Interviewer: The target is a DUF6169 family protein from Arcicella.

Target sequence: MSSKRYNPYQINILEQTQNGFVFYFKTAHEIEYIASFKKADYYFTEDCHQRFNVYDFTLINQQDLQKTKDFRIKDTIHKMIDYFMKENGHAIVYICDGLDDKAEARHRLFQWWYASFATDEYQAHFRKIEFEGYDNYVGILSLKEDMGFESYVNWLEIVG

Starting minibinder: MSISIRVLYLLFFIYKRRGNYKMIDKVLKKFKKLIEKYIKKGDVKNAKLALEYLQVMKELMKDDKERKKIIDEMIKSLKKFLKKN

Co-folded model of the target and the binder:
Amino acid sequence: MSSKRYNPYQINILEQTQNGFVFYFKTAHEIEYIASFKKADYYFTEDCHQRFNVYDFTLINQQDLQKTKDFRIKDTIHKMIDYFMKENGHAIVYICDGLDDKAEARHRLFQWWYASFATDEYQAHFRKIEFEGYDNYVGILSLKEDMGFESYVNWLEIVG
Amino acid sequence: MSISIRVLYLLFFIYKRRGNYKMIDKVLKKFKKLIEKYIKKGDVKNAKLALEYLQVMKELMKDDKERKKIIDEMIKSLKKFLKKN
């Protein structure tokens, strides 16, 4: 259910190499974001044969967020992820660490994006990891046809 | 109720990205305890996995002599164990 049209911000590619991509966009509220997709094969062991498909997705805002909800941010996230994933058949890991108070908010934004755009074409697994009093949130995302997804998810097995 | 070695490895990357060395030290302490358990119980499979992880972690900590030394000590213990098993 959506009453708003898809309206991403214009993205700019700051870096495009064999090891990853870096994107930039600025919102109508003057909040600047840097998004990166960098190789994350070394997160996995040699028994994950598809590990070279996996990239670490990071989204960093440059200013404090003090604004009302900006739905265009999730549209822009979708544009970047869809572009990256479909060009080369990649998978991503998205990590929201609990060391600042924003981990849950970033996790909810990513889940909102997934629910809004991704469930028909992508598959995802999300985990909360508690360590030394902090909550960390991790997501694995791939296209539904990615044969490595089960191996990526096994890498994220969480102590109960 | 224990944290798996794979989760500890992921946590290492999380805290390394943030430069939070206090939390990195807590991760390394838990690594050491798990490795001692694997050696005591003769758990070759998990010892091999731990060794693989520590070699990556060592490279990522190459400019941090203190933590690199801690990682090297764990690698040495695992290699000694694996040579005999």
């Amino acid at each position: 259910m959506s009453s708003k049209r898809y309206n991403p911000y214009q993205i700019n590619i700051l870096e495009q190499t064999q090891n990853g991509f870096v994107f930039y966009f600025k919102t109508a509220h003057e909040i600047e974001y840097i998004a990166s997709f960098k190789k994350a094969d070394y997160y996995f062991t040699e028994d994950c044969h598809q590990r070279f498909n996996v990239y670490d997705f990071t989204l960093i805002n440059q200013q404090d967020l003090q604004k009302t909800k900006d739905f265009r941010i999730k549209d822009t996230i979708h544009k970047m992820i869809d572009y990256f994933m479909k060009e080369n058949g990649h998978a991503i890991v998205y990590i929201c660490d609990g060391l600042d108070d924003k981990a849950e908010a970033r996790h909810r934004l990513f889940q909102w994006w997934y629910a809004s755009f991704a469930t028909d074409e992508y598959q995802a697994h999300f985990r909360k990891i508690e360590f030394e009093g902090y909550d960390n949130y991790v997501g694995i995302l791939s296209l539904k046809e990615d044969m490595g997804f089960e191996s990526y998810v096994n890498w994220l097995e969480i102590v109960g | 109720m224990s944290i798996s070695i794979r989760v500890l490895y992921l946590l290492f990357f999380i805290y390394k990205r943030r430069g939070n060395y206090k939390m990195i030290d807590k991760v390394l302490k838990k690594f050491k305890k798990l490795i001692e358990k694997y050696i005591k119980k003769g758990d070759v499979k998990n010892a091999k996995l731990a060794l693989e992880y520590l070699q990556v972690m060592k490279e990522l900590m190459k400019d941090d002599k203190e933590r690199k030394k801690i990682i090297d000590e764990m690698i040495k213990s695992l290699k000694k164990f694996l040579k005999k098993n």

Designer: Every structure and outcome here comes from computational prediction, not from an assay.

Interviewer: The first step changes the binder's first helix: L to I at position 10, Y to F at 15, and R to M at 18. What happens?

Designer: Predicted affinity falls. M18 still lies against the target's D97 and L99, but without a charge it loses arginine's salt bridges to D97 and D100, a plausible cost. I10 shifts from the target's V138 to I129 and W155, while F15 keeps tyrosine's contacts. The starting design remains the parent.

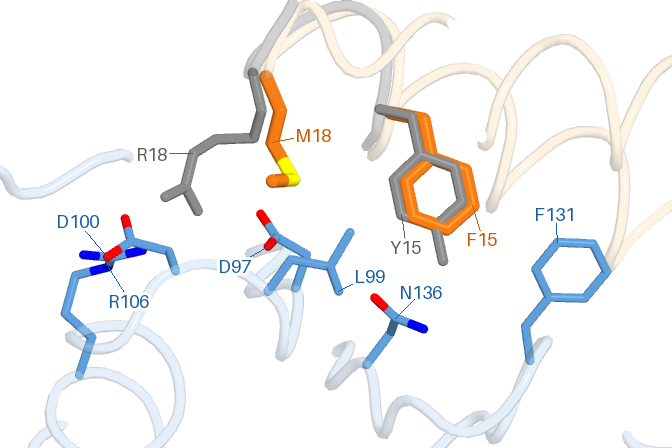
R to M at 18 and Y to F at 15 near the target's D97, D100 and F131, with old side chains gray, new ones orange and target residues blue. These views use one predicted model apiece and draw its polar contacts as dashes; the description keeps to bonds found in a majority of the models.

Interviewer: What about I to L at position 3 with L to Q at 11?

Designer: The pair is predicted to be harmful. Both residues still touch the target's F131, but position 11 loses I129, as does the binder's V7. Polar glutamine probably suits this hydrophobic patch poorly.

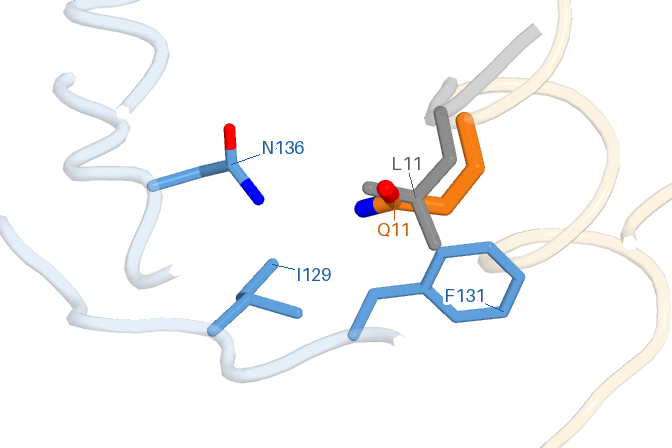
L to Q at 11, beside the target's I129 and F131.

Interviewer: And S to I at position 4, E to H at 52, and Y to S at 53?

Designer: That underperforms in silico. In the third helix, H52 removes a negative charge near the target's E46, but little S53 no longer reaches T45. In the opening loop, I4 loses serine's contact with the target's V159. Those losses may outweigh any relief from repulsion.

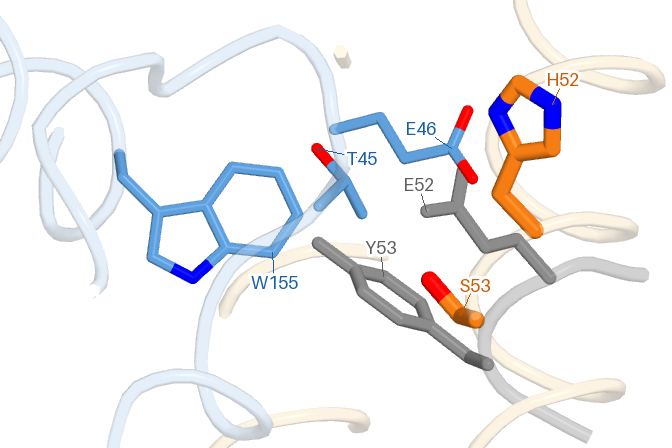
E to H at 52 and Y to S at 53, with the target's T45 and E46.

Interviewer: How about L to V at position 10, I to S at 14, and R to L at 18?

Designer: These are expected to hurt. V10 trades the target's V138 for I95 and W155. S14 keeps I95 but loses D97 and N136, and L18 cannot form salt bridges. Reduced bulk and lost charge could both matter.

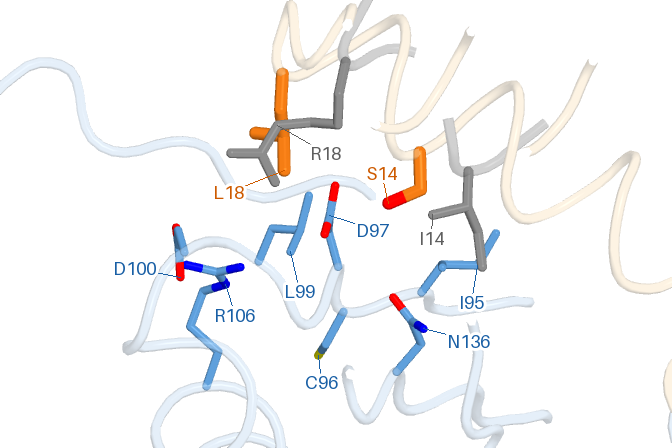
R to L at 18 and I to S at 14, near the target's I95, D97 and D100.

Interviewer: What comes of R to M at position 6 and V to N at 27?

Designer: The predicted effect is negative. M6 keeps the target's W155 and adds I158, but N27, in the second helix, only grazes F131. That aromatic ring probably prefers valine's nonpolar surface.

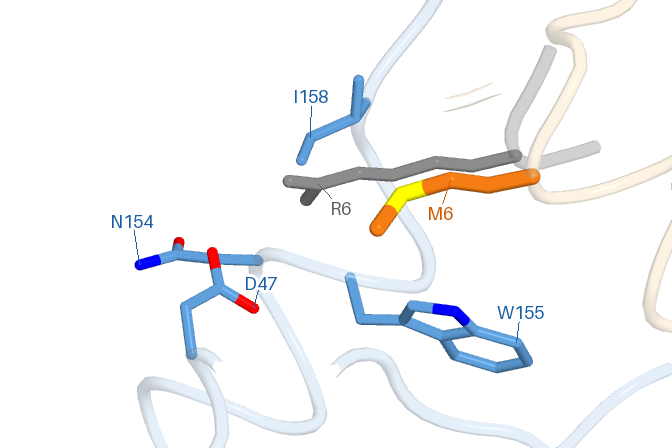
R to M at 6, beside the target's W155 and I158.

Interviewer: Suppose we take I to K at position 3 and M to R at 23?

Designer: Predicted affinity falls, despite new hydrogen bonds from K3 to the target's E130 backbone and from R23 to its Y134. Both positions give up F131, suggesting that these bonds are a poor exchange for covering the ring.

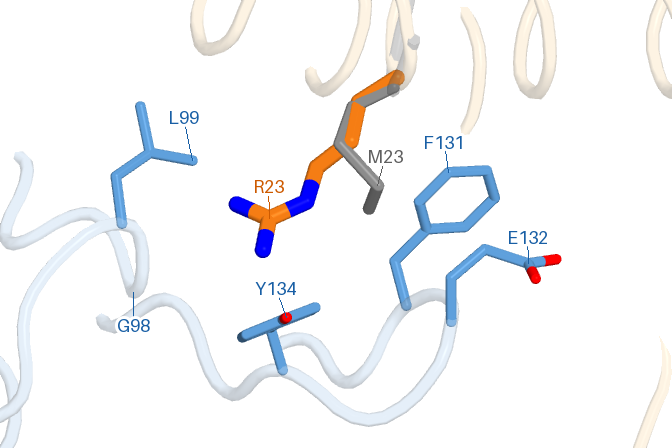
M to R at 23, with the target's L99, F131 and Y134.

Interviewer: And R to G at position 6, Y to F at 15, and R to L at 18?

Designer: The predicted effect is strongly negative. The model cannot place this binder reliably, so there are no new contacts to interpret. Glycine tends to destabilize helices and leucine removes position 18's charge, but those are only possible causes.

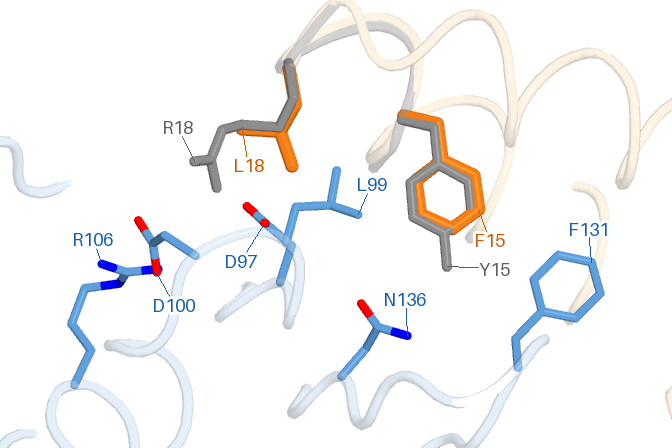
R to L at 18 and Y to F at 15, overlaid on the parent's pose near the target's D97, D100 and F131.

Interviewer: What about R to N at position 6 and L to F at 60?

Designer: Predicted affinity rises, and this becomes the parent. N6 stays against the target's W155 and adds a hydrogen bond to its backbone. In the third helix, F60 reaches the target's Y42, where leucine had no lasting contact. The binder's Y53 also gains a hydrogen bond to the target's W155. Either substitution could be responsible.

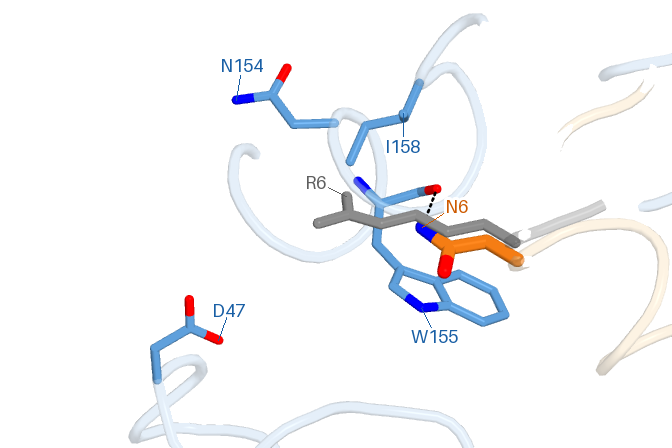
R to N at 6, near the target's W155.

Interviewer: From there, N to K at position 6, V to K at 7, and L to F at 10?

Designer: The trio outperforms in silico and becomes the new parent. F10 retains leucine's current contacts with the target's Y43, I95, V138 and W155, and adds I129 and V159, so the ring seems to fill this hydrophobic pocket better. K6 leaves the target's W155 for T45 and a salt bridge with D47. K7 leaves I129, touches V159 and hydrogen bonds to E130's backbone. Their separate contributions are unknown.

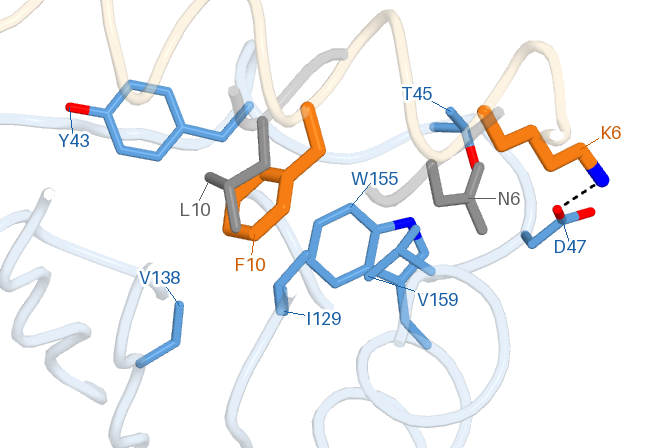
L to F at 10 and N to K at 6, among the target's Y43, D47, I129, W155 and V159.

Interviewer: How do F to L at position 13 and M to L at 23 fare?

Designer: They are expected to hurt. L13 still meets the target's Y42 and Y43, though without an aromatic face. L23 keeps the target's Y134 but loses F131, perhaps lacking methionine's flexible reach.

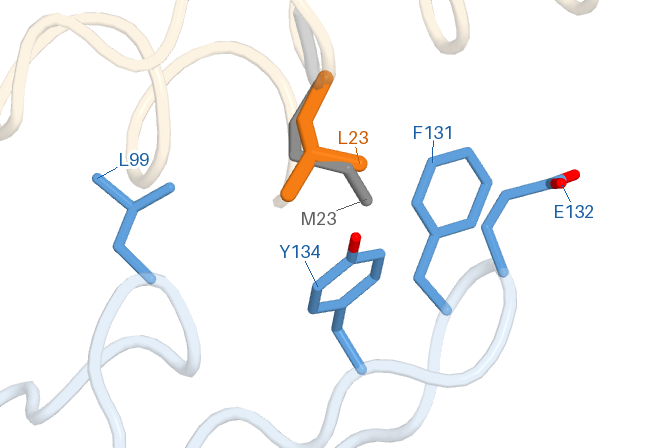
M to L at 23, near the target's F131 and Y134.

Interviewer: And R to K at position 17 with V to H at 27?

Designer: Predicted affinity falls sharply. K17 preserves the salt bridge with the target's D56 and hydrogen bonds to T58, but loses arginine's contacts with Y43 and I95, including a backbone hydrogen bond. Charge alone may not replace arginine's broad tip. Meanwhile, H27 comes away from the target's F131, and the binder's K6 loses its salt bridge.

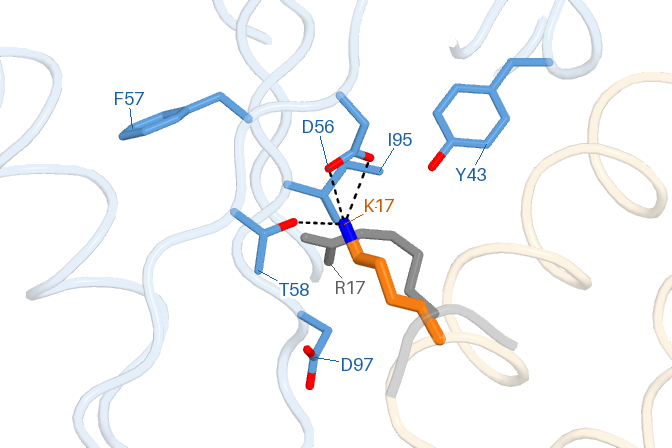
R to K at 17, with the target's Y43, D56, T58 and I95.

Interviewer: What of K to H at position 6 and I to Q at 14?

Designer: That is predicted to be very harmful. H6 moves to the target's I158 and V159, abandoning T45 and the D47 salt bridge. Q14 hydrogen bonds to the target's D97, but both it and the binder's Y15 lose N136. A polar group may sit badly beside the target's hydrophobic I95.

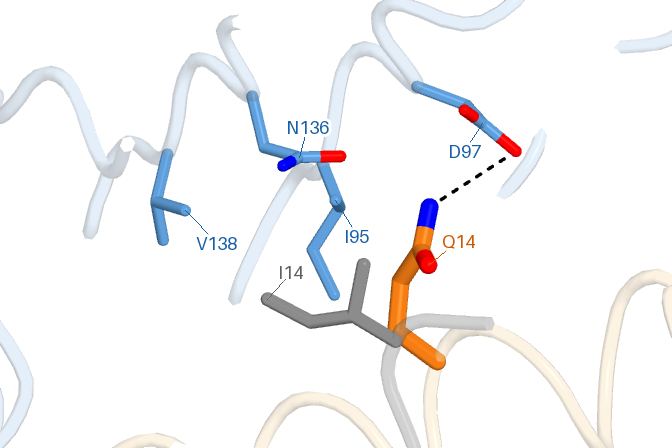
I to Q at 14, near the target's I95, D97 and N136.

Interviewer: How about I to Y at position 3, K to Y at 30, and Q to R at 55?

Designer: Predicted affinity is essentially unchanged, so the parent stays. Both tyrosines keep the target's F131 covered and hydrogen bond to E132, Y3 through the backbone. Position 30's salt bridge with E132 disappears, but the binder's K26 forms one, possibly compensating. Position 55 stays off the interface.

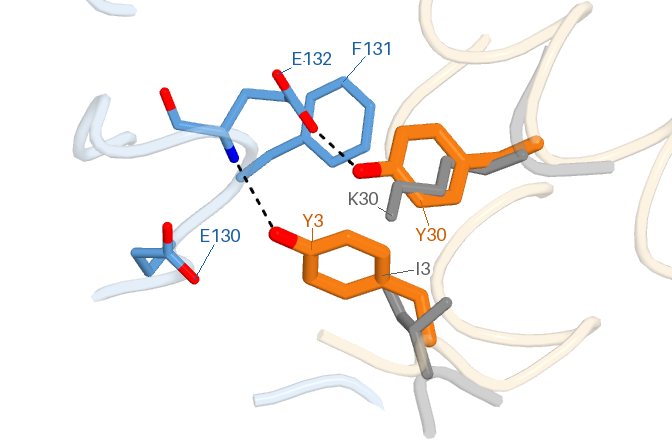
K to Y at 30 and I to Y at 3, beside the target's F131 and E132.

Interviewer: And R to H at position 18 with M to I at 23?

Designer: This underperforms in silico. Mostly uncharged histidine hydrogen bonds to the target's D97 but loses L99 and the D100 salt bridge. I23 keeps the target's F131 and Y134 and adds L99, so the contacts point more toward position 18, without isolating it.

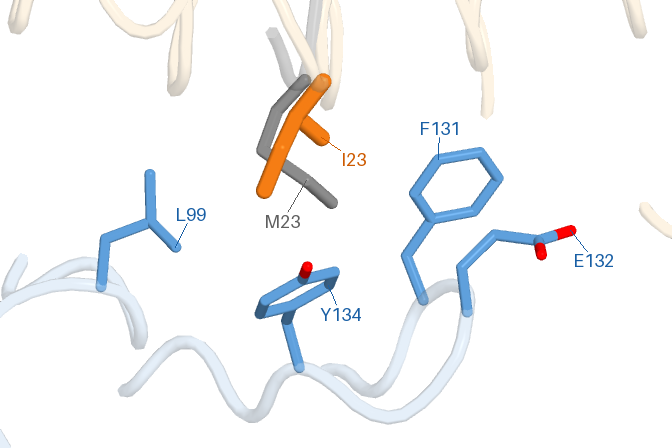
M to I at 23, with the target's L99, F131 and Y134.

Interviewer: What happens with Y to R at position 15, R to Y at 18, and Y to M at 53?

Designer: These are expected to hurt badly. R15 forms a salt bridge with the target's D97 and still hydrogen bonds to N136, but leaves F131. Y18 loses the D100 salt bridge, and M53 scarcely reaches the target's T45. Moving the charge along the helix apparently cannot offset these losses.

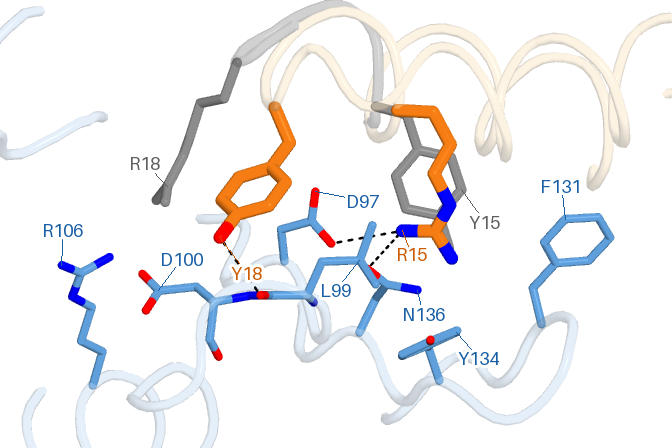
Y to R at 15 and R to Y at 18, near the target's D97, D100 and F131.

Interviewer: Which design is best overall?

Designer: The parent from step nine, which far outperforms the start in silico and has a confidently predicted interface. It carries R to K at position 6, V to K at 7, L to F at 10, and L to F at 60.

Final sequence: MSISIKKLYFLFFIYKRRGNYKMIDKVLKKFKKLIEKYIKKGDVKNAKLALEYLQVMKEFMKDDKERKKIIDEMIKSLKKFLKKN

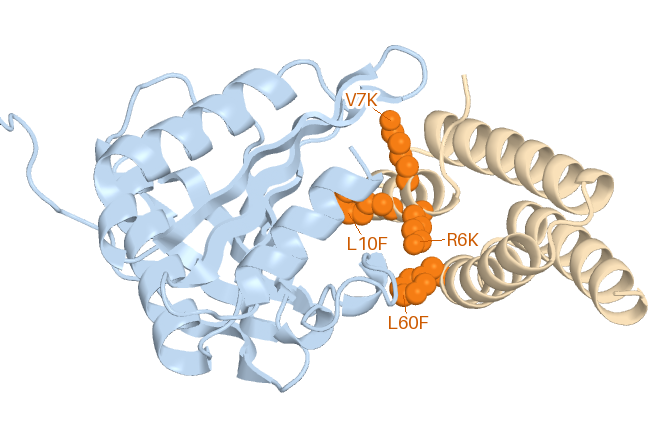
The whole final complex, with the target pale blue, the binder pale orange and side chains that differ from the start as orange spheres.

Interviewer: So what does this target want from a binder?

Designer: Substitutions came in groups, so each preference is an inference. The predictions favor a first helix with a large aromatic at position 10 for the pocket around the target's I129, V138 and W155, and a hydrophobic residue at 14 against I95. The binder's Y9, F13 and F60 offer rings to the target's Y42, and the binder's Y53 rests on its T45.

Around that core, they favor arginine at 17 and 18, facing the target's D56 and D100, with lysines at 6 and 7 reaching D47 and the E130 backbone. The target's F131 is best covered by nonpolar or aromatic side chains at binder positions 3, 11, 15, 23 and 27, while position 30 appears to tolerate lysine or tyrosine.

The predictions argue against removing the charge at 18, shrinking 10 or 53, putting polar residues at 11, 14 or 27, and trading hydrophobic contact for a hydrogen bond.